Nanobody mutations against a bacterial HMA domain

The site on this bacterial HMA domain-containing protein posed a mixed chemical problem. A helix bearing arginine and lysine ran into a proline-containing loop, so a binder had to accommodate positive charges, the hydrocarbon stems beneath them and exposed backbone. The structures and binding effects described here were all predicted by computation, not measured.

Target sequence: MGETISFEVSGMTCQNCVRHVGTALRKIPGVRDVEVNLDQGTARVMLAEGKAGEATAGAMLAAIQDAGYEAKVL

Starting nanobody sequence: QVQLVETGGGLVQAGGSLRLSCAASGNLSSDAVLGWYRQAPGKQRELVAAINSAGITAYADSVQGRFTISRDNAKNAVYLQMNSLTPEDTAVYFCNAEDYPSDYTEEPDNYWGQGTQVTVSS

Folding the sequences together gives this model.
Amino acid sequence: MGETISFEVSGMTCQNCVRHVGTALRKIPGVRDVEVNLDQGTARVMLAEGKAGEATAGAMLAAIQDAGYEAKVL
Amino acid sequence: QVQLVETGGGLVQAGGSLRLSCAASGNLSSDAVLGWYRQAPGKQRELVAAINSAGITAYADSVQGRFTISRDNAKNAVYLQMNSLTPEDTAVYFCNAEDYPSDYTEEPDNYWGQGTQVTVSS
């Protein structure tokens, strides 16, 4: 069973924002899936089980920030 | 059309090293996530290592500390340095690219090489 990390994401206003955040997070190796919720302003990231690497909350925060949004770990 | 070609496989003694190379041709985006997978006889293909355009990596637990993935964006190439090899590393190794042609790509395109045999003898 893989781990999950959740984020509060500020600045998402439409479904293109949701896709942008989701794509940025999926490009991080070790991420299995991403669920982005526009109404709640959240992203939930599911990690692949048994992988070691740099798929950290810090890398995820940086990816969301590079996409143009603010985030913090929940 | 993207083609991936692996080189560098072969036979090596336990404790030895190999370096795999994979060159991509065609219209692969600079944001592609590149990786190496392997498949041993009777087993499913498994991720060995992956690297994105920012240089963020992930490794299978079984290879952490022994294998190093790297990429050369100018050459559109990805490499796998394999050290301290054991017979359990024997497999066909496949290069993979997950192509994200836009920042809004929900379903990336996947490309695979033909595979290269790595055999580790004791």

Residues are numbered sequentially along each chain, without an antibody numbering scheme. All mutations were in the nanobody, and each variant was built on and compared with the reference, the best design up to that point. In the starting design, CDR3 lay along the target helix from N16 to K27, CDR1 met target K27, and CDR2 covered target P29 and the backbone near target A52 and E54.

D31→Y, Y59→L and D103→I together greatly reduced predicted binding. Binder D31 in CDR1 and D103 in CDR3 had both formed salt bridges with target K27, while Y59 in CDR2 had bonded to target A52 through its backbone. The variant had no reliable pose, plausibly because the lysine had lost its acidic partners.

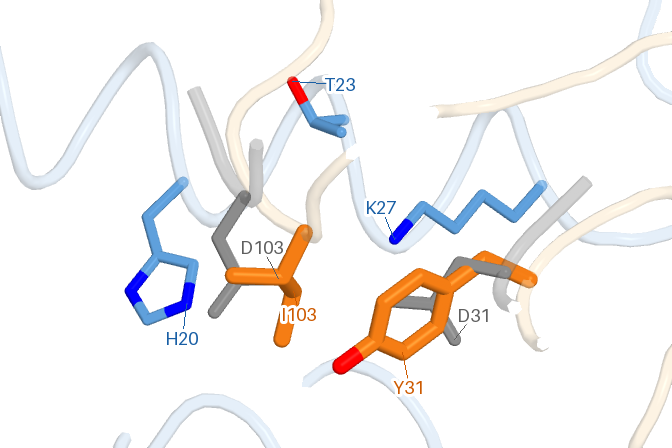
D103→I and D31→Y near target H20, T23 and K27, with old side chains in gray, new ones in orange and target residues in blue. Throughout, dashed lines are the polar contacts of just the one model drawn; the text follows the consensus of the predictions, so the two can differ.

A58→Q with D103→A gave a much poorer predicted binder that could not be placed with confidence. Binder A58 in CDR2 had rested against target P29, and glutamine brought a longer, polar group to that nonpolar contact. Alanine at 103 could not pair with target K27, so either mutation could have been responsible.

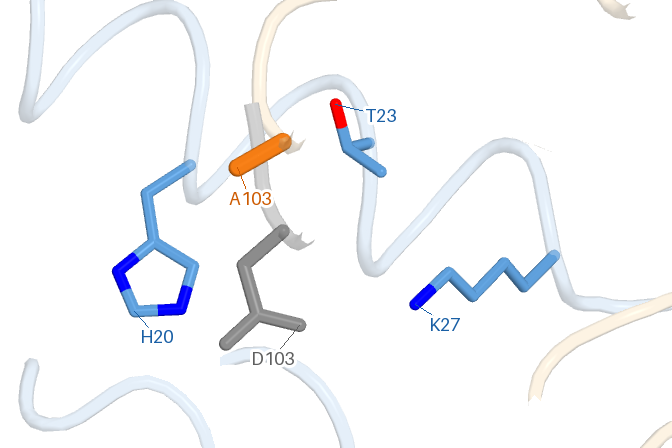
D103→A near target H20, T23 and K27, with the variant laid onto the earlier pose.

With I56→L, A58→M and Y104→H, predicted binding was reduced. In CDR2, L56 kept the contacts with target P29 and E54, and M58 reached beyond P29 to G30 and K51. In CDR3, Y104 had covered target N16, R19 and H20, but the smaller histidine missed R19. Binder D103 gained a hydrogen bond to target H20 but lost its salt bridge to K27, and the losses may have outweighed the additions.

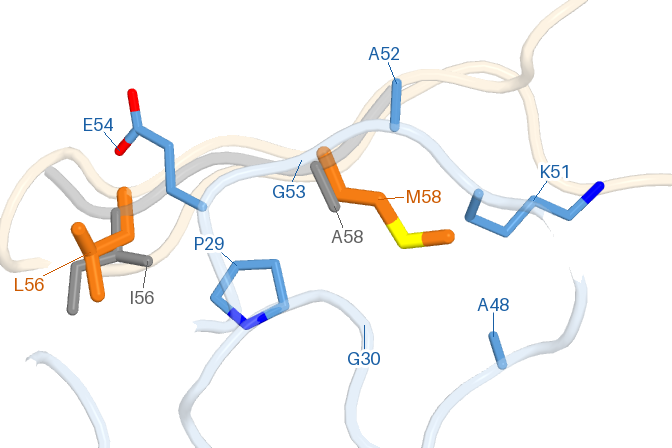
A58→M and I56→L beside target P29, G30 and K51 to E54.

Pairing S102→T with Y104→V sharply reduced predicted binding. Binder S102 in CDR3 had only grazed target T23, whereas Y104 had spread over target N16, R19 and H20. No dependable pose emerged. A short, branched valine probably could not replace the ring, though the threonine may also have mattered.

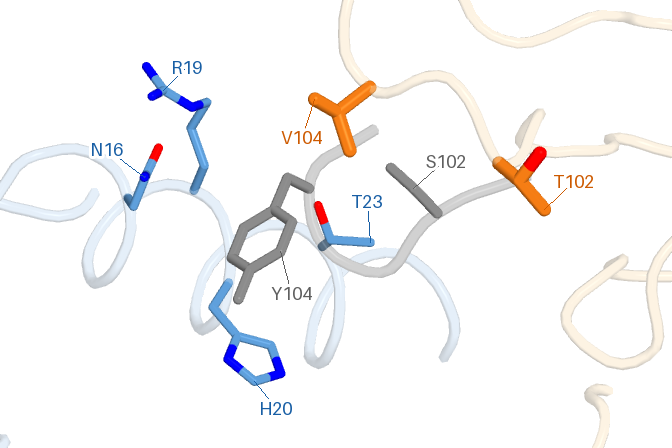
Y104→V and S102→T near target N16, R19, H20 and T23, overlaid on the earlier pose.

The CDR3 variant Y100→D, Y104→P and E106→L was a far poorer predicted binder. Binder Y100 had lain against target T23 and K27, and E106 had formed a salt bridge with target R19. Both aromatic rings and that charge pair were removed at once, and proline constrained the loop, so the lack of a credible pose had several possible causes.

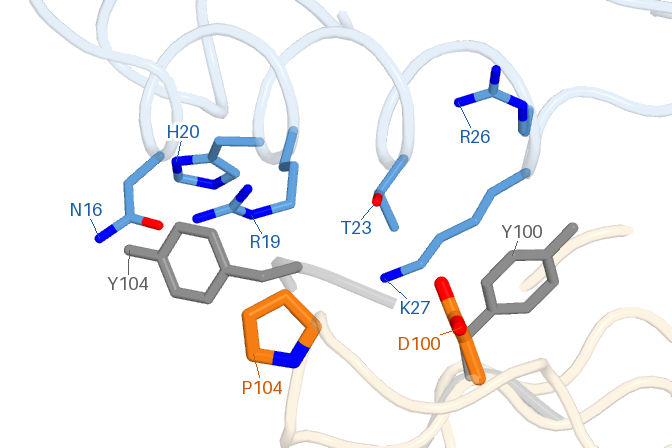
Y104→P and Y100→D along the target helix from N16 to K27, overlaid on the earlier pose.

A50→W and N52→M, both in CDR2, greatly reduced predicted binding. The original residues had both touched target P29, and N52 had also hydrogen-bonded to the backbone of target K27. The variant found no convincing placement, perhaps because the larger side chains crowded this close approach.

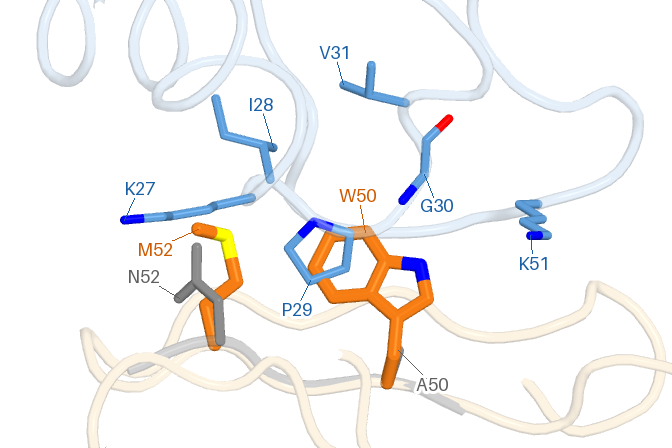
A50→W and N52→M near target K27 to V31 and K51, overlaid on the earlier pose.

Combining A50→D, T57→W and T105→L produced a poorer predicted binder. Binder D50 still touched target P29. W57 in CDR2 kept the backbone bond to target E54 and added packing on G53 and E54, while L105 in CDR3 kept its backbone bond to target T23. These contacts did not explain the decline, although a charge against the nonpolar proline may have been costly.

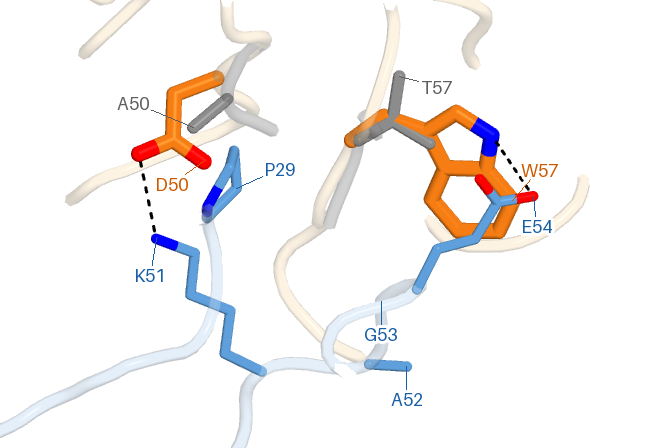
T57→W and A50→D beside target P29 and K51 to E54.

With V33→I, Y59→M and E106→L, predicted binding was improved. I33 in CDR1 still lay against target K27, and M59 retained the backbone bond to target A52. L106 gave up the salt bridge to target R19 but packed on R19 and G22, where glycine leaves the helix surface open to a nonpolar group. Binder Y100 also gained packing and a hydrogen bond at target R26, while A50 left target P29. No single mutation could be credited, and all three entered the reference.

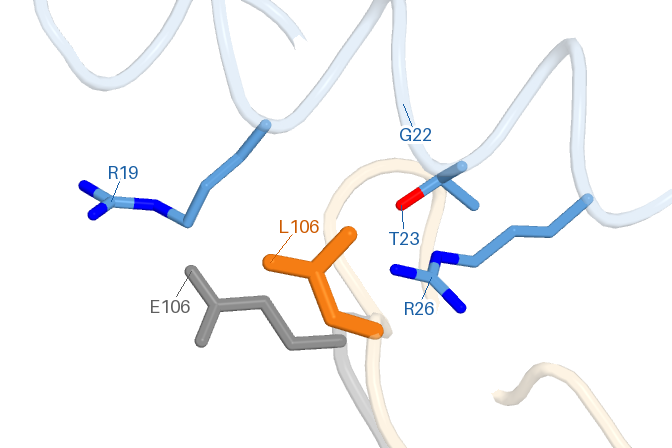
E106→L beside target R19, G22, T23 and R26.

I33→L with S102→T made a much poorer predicted binder. Binder residue 33 moved from target K27 to P29, T102 stayed at the margin near target T23, and L106 lost its contact with target R19. Leucine branches farther from the backbone than isoleucine and may have fitted the lysine less well. However, T102 had now appeared in two poor variants and was equally suspect.

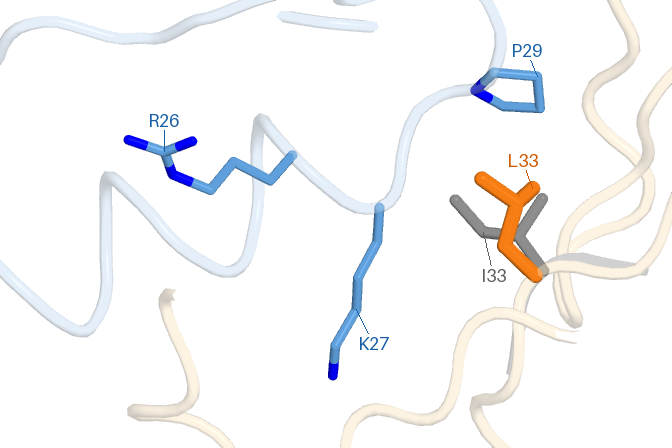
I33→L beside target R26, K27 and P29.

Predicted binding was greatly reduced by M59→Y, E98→Q and Y104→D. Binder D104 formed a salt bridge with target R19 but no longer covered N16 or H20, and D103 lost its bridge to target K27. Y59 lost the backbone bond to target A52, and CDR3 residue 98 lost a faint contact with target R26. The new charge pair apparently did not compensate.

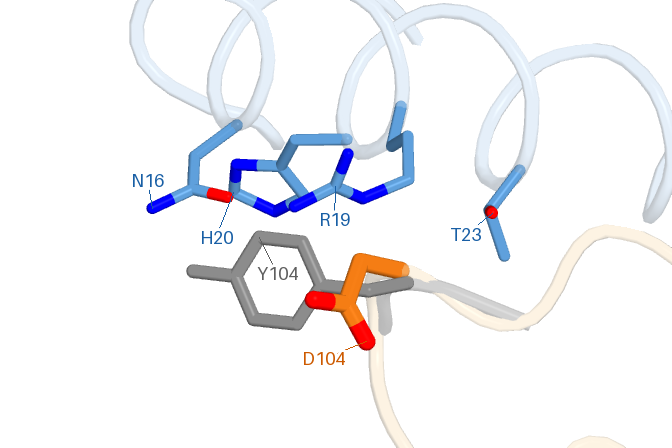
Y104→D near target N16, R19, H20 and T23.

N52→H, D103→G and Y104→S yielded a far poorer predicted binder. These mutations put a ring where binder N52 had met target K27 and P29, removed an acidic partner of K27, and stripped the aromatic cover from target N16, R19 and H20. The pose was too uncertain to separate their effects.

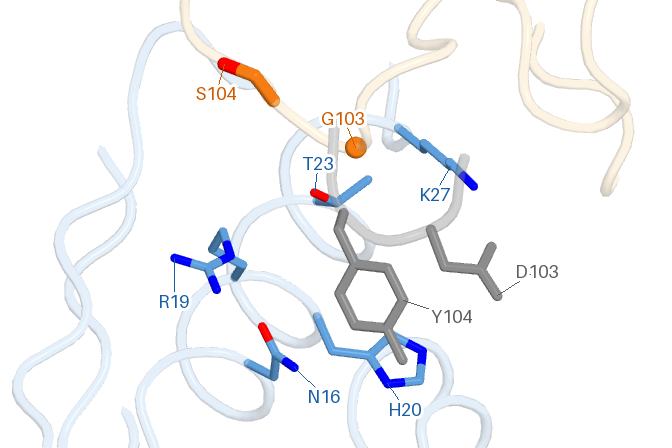
Y104→S and D103→G along target N16 to K27, overlaid on the earlier pose.

After L28→I, T105→A and L106→P, predicted binding was essentially unchanged. Binder residue 28 in CDR1 had no lasting target contact in either form. A105 kept the bond to target T23, which came from the backbone and so did not need threonine. P106 left target R19 and G22 and only brushed T23 and R26, and binder Y100 lost its hydrogen bond to R26, suggesting that these contacts were dispensable. The reference was retained.

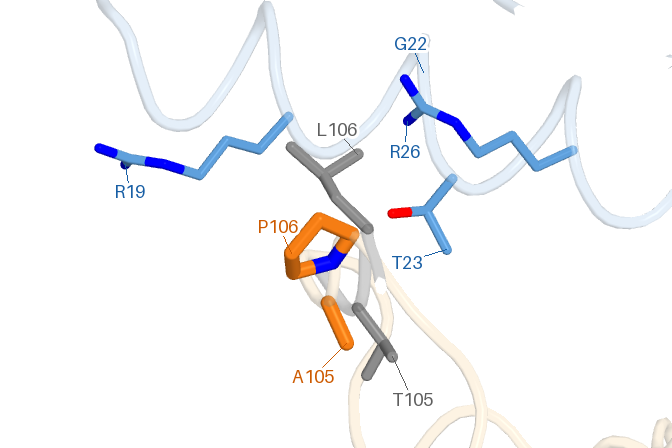
L106→P and T105→A near target R19, G22, T23 and R26.

M59→Y, Y104→D and L106→P together gave a much poorer predicted binder. Binder Y59 kept the backbone bond to target A52, P106 again made only light contact, and D104 touched target R19 and H20 but not N16. Since Y59 was the starting residue and P106 had just been tolerated, losing the ring at 104 was the likeliest cause.

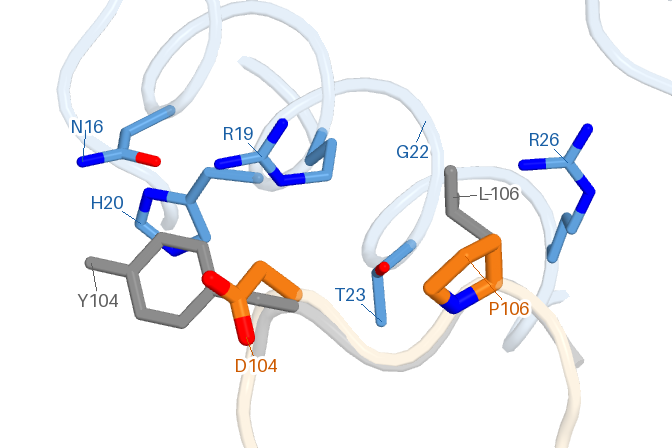
Y104→D and L106→P along the target helix from N16 to R26.

For N52→M, M59→H and Y100→N, predicted binding was sharply reduced. Binder Y100 had spanned target T23, R26 and K27, a surface probably too broad for asparagine. Methionine also lacked the amide with which N52 had bonded to the target K27 backbone. Without a trustworthy pose, the part played by H59 was unknown.

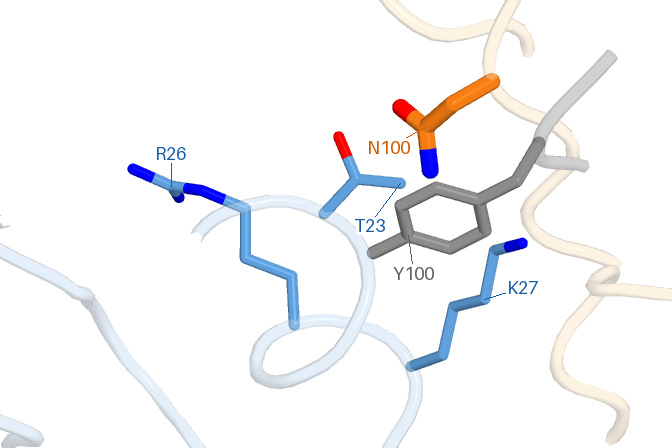
Y100→N near target T23, R26 and K27, overlaid on the earlier pose.

The variant with D31→E, N52→I and I56→L was a far poorer predicted binder. It docked differently, with binder E31 pairing with target R19 instead of K27. I52 and L56 left target P29, the former for V18 and R19 and the latter for V18, G22 and V34. A more hydrophobic CDR2 may have helped draw it to this other patch.

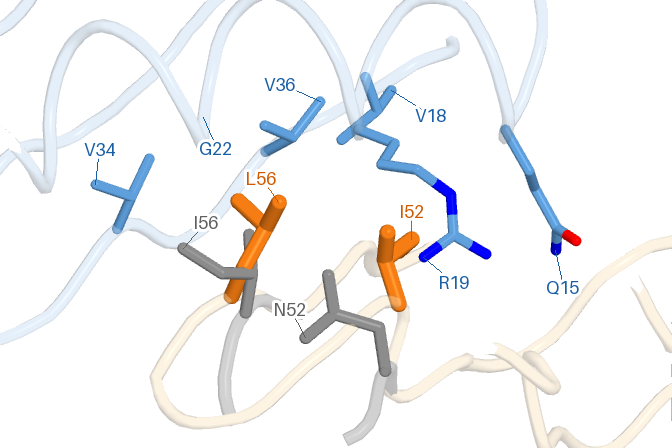
I56→L and N52→I near target V18, R19, G22 and V34, with the old binder laid onto the new pose.

I51→K, N52→W and Y100→W greatly reduced predicted binding. Binder I51 in CDR2 had been at the fringe of target P29, N52 directly against it, and Y100 on target T23, R26 and K27. No firm pose resulted. Either larger ring could have crowded the interface, and the lysine added positive charge near a basic site.

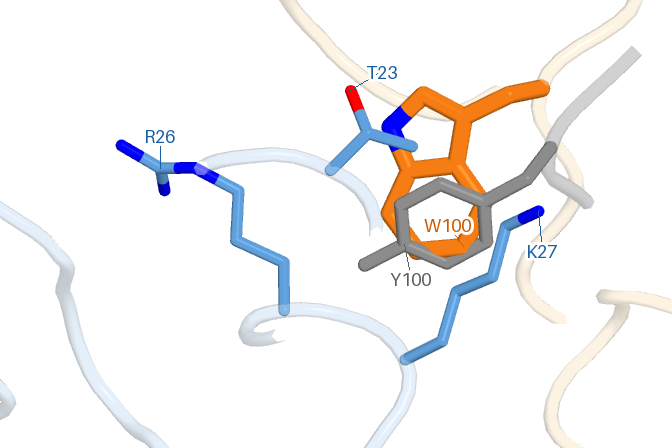
Y100→W near target T23, R26 and K27, overlaid on the earlier pose.

I51→T with Y100→W gave a better predicted binder. W100 covered target T23, R26 and K27 without the tyrosine's hydrogen bond, and its broad indole plausibly suited the long stems of arginine and lysine. T51 remained peripheral. Binder E107 gained a salt bridge to target R26 and I33 reached target P29, while N52 lost its hydrogen bond to K27. Both mutations joined the reference, with their separate contributions unresolved. The result also pointed to K51 or W52 as the trouble in the preceding variant.

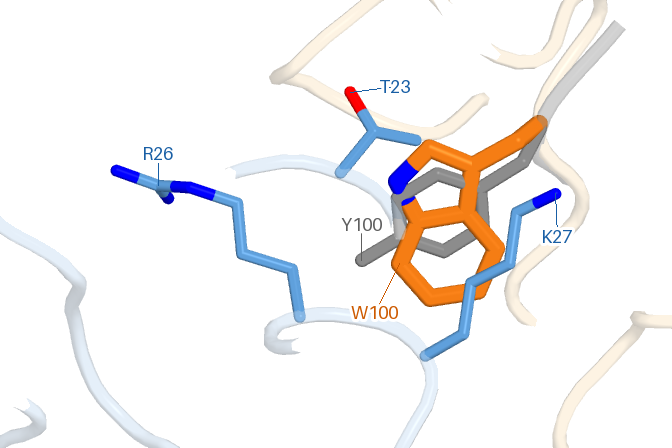
Y100→W against target T23, R26 and K27.

With M59→Y, S102→D and Y104→F, predicted binding was improved. Binder F104 packed on target N16 and H20 just as the tyrosine did in the reference, suggesting that the hydroxyl was unnecessary. D102 lightly touched target T23 and K27, where its negative charge may have helped, and Y59 only skimmed target E49. Framework D61 gained a backbone hydrogen bond to E49 despite their like charges, while L106 lost contact with target R19. All three mutations were kept, and the contacts did not single one out.

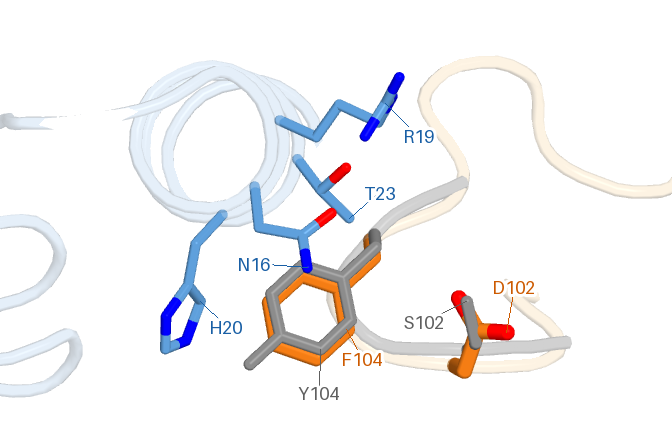
Y104→F and S102→D near target N16, R19, H20 and T23.

That variant was the best overall, a far better predicted binder than the start, with a confidently modelled interface. It carried V33→I, I51→T, Y100→W, S102→D, Y104→F and E106→L, with position 59 back at tyrosine.

Final nanobody sequence: QVQLVETGGGLVQAGGSLRLSCAASGNLSSDAILGWYRQAPGKQRELVAATNSAGITAYADSVQGRFTISRDNAKNAVYLQMNSLTPEDTAVYFCNAEDWPDDFTLEPDNYWGQGTQVTVSS

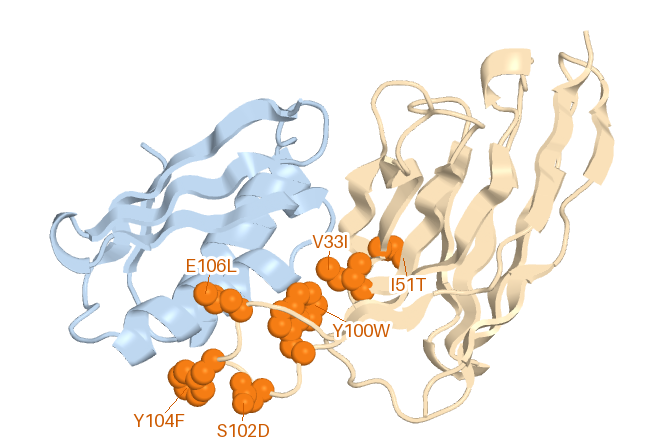
The final complex, with the target in pale blue, the binder in pale orange and side chains that differ from the start as orange spheres.

The predictions favored acidic partners for the target's basic helix, with binder D31 and D103 at K27 and E107 at R26. They also favored large aromatic side chains, with W100 over target T23, R26 and K27 and F104 over N16 and H20. Binder I33, N52, I56 and A58 enclosed target P29, and L106 lay on G22, T23 and R26. Position 105 bonded to T23 through its backbone and tolerated alanine, and a salt bridge to R19 was not required.

Because mutations always came in groups, what to avoid was also inferred. Predicted binding was reduced in every variant that put a smaller or nonaromatic residue at 100 or 104, removed the acid at 103, enlarged A50 or A58, placed threonine at 102, or replaced N52 with something bulkier or more hydrophobic.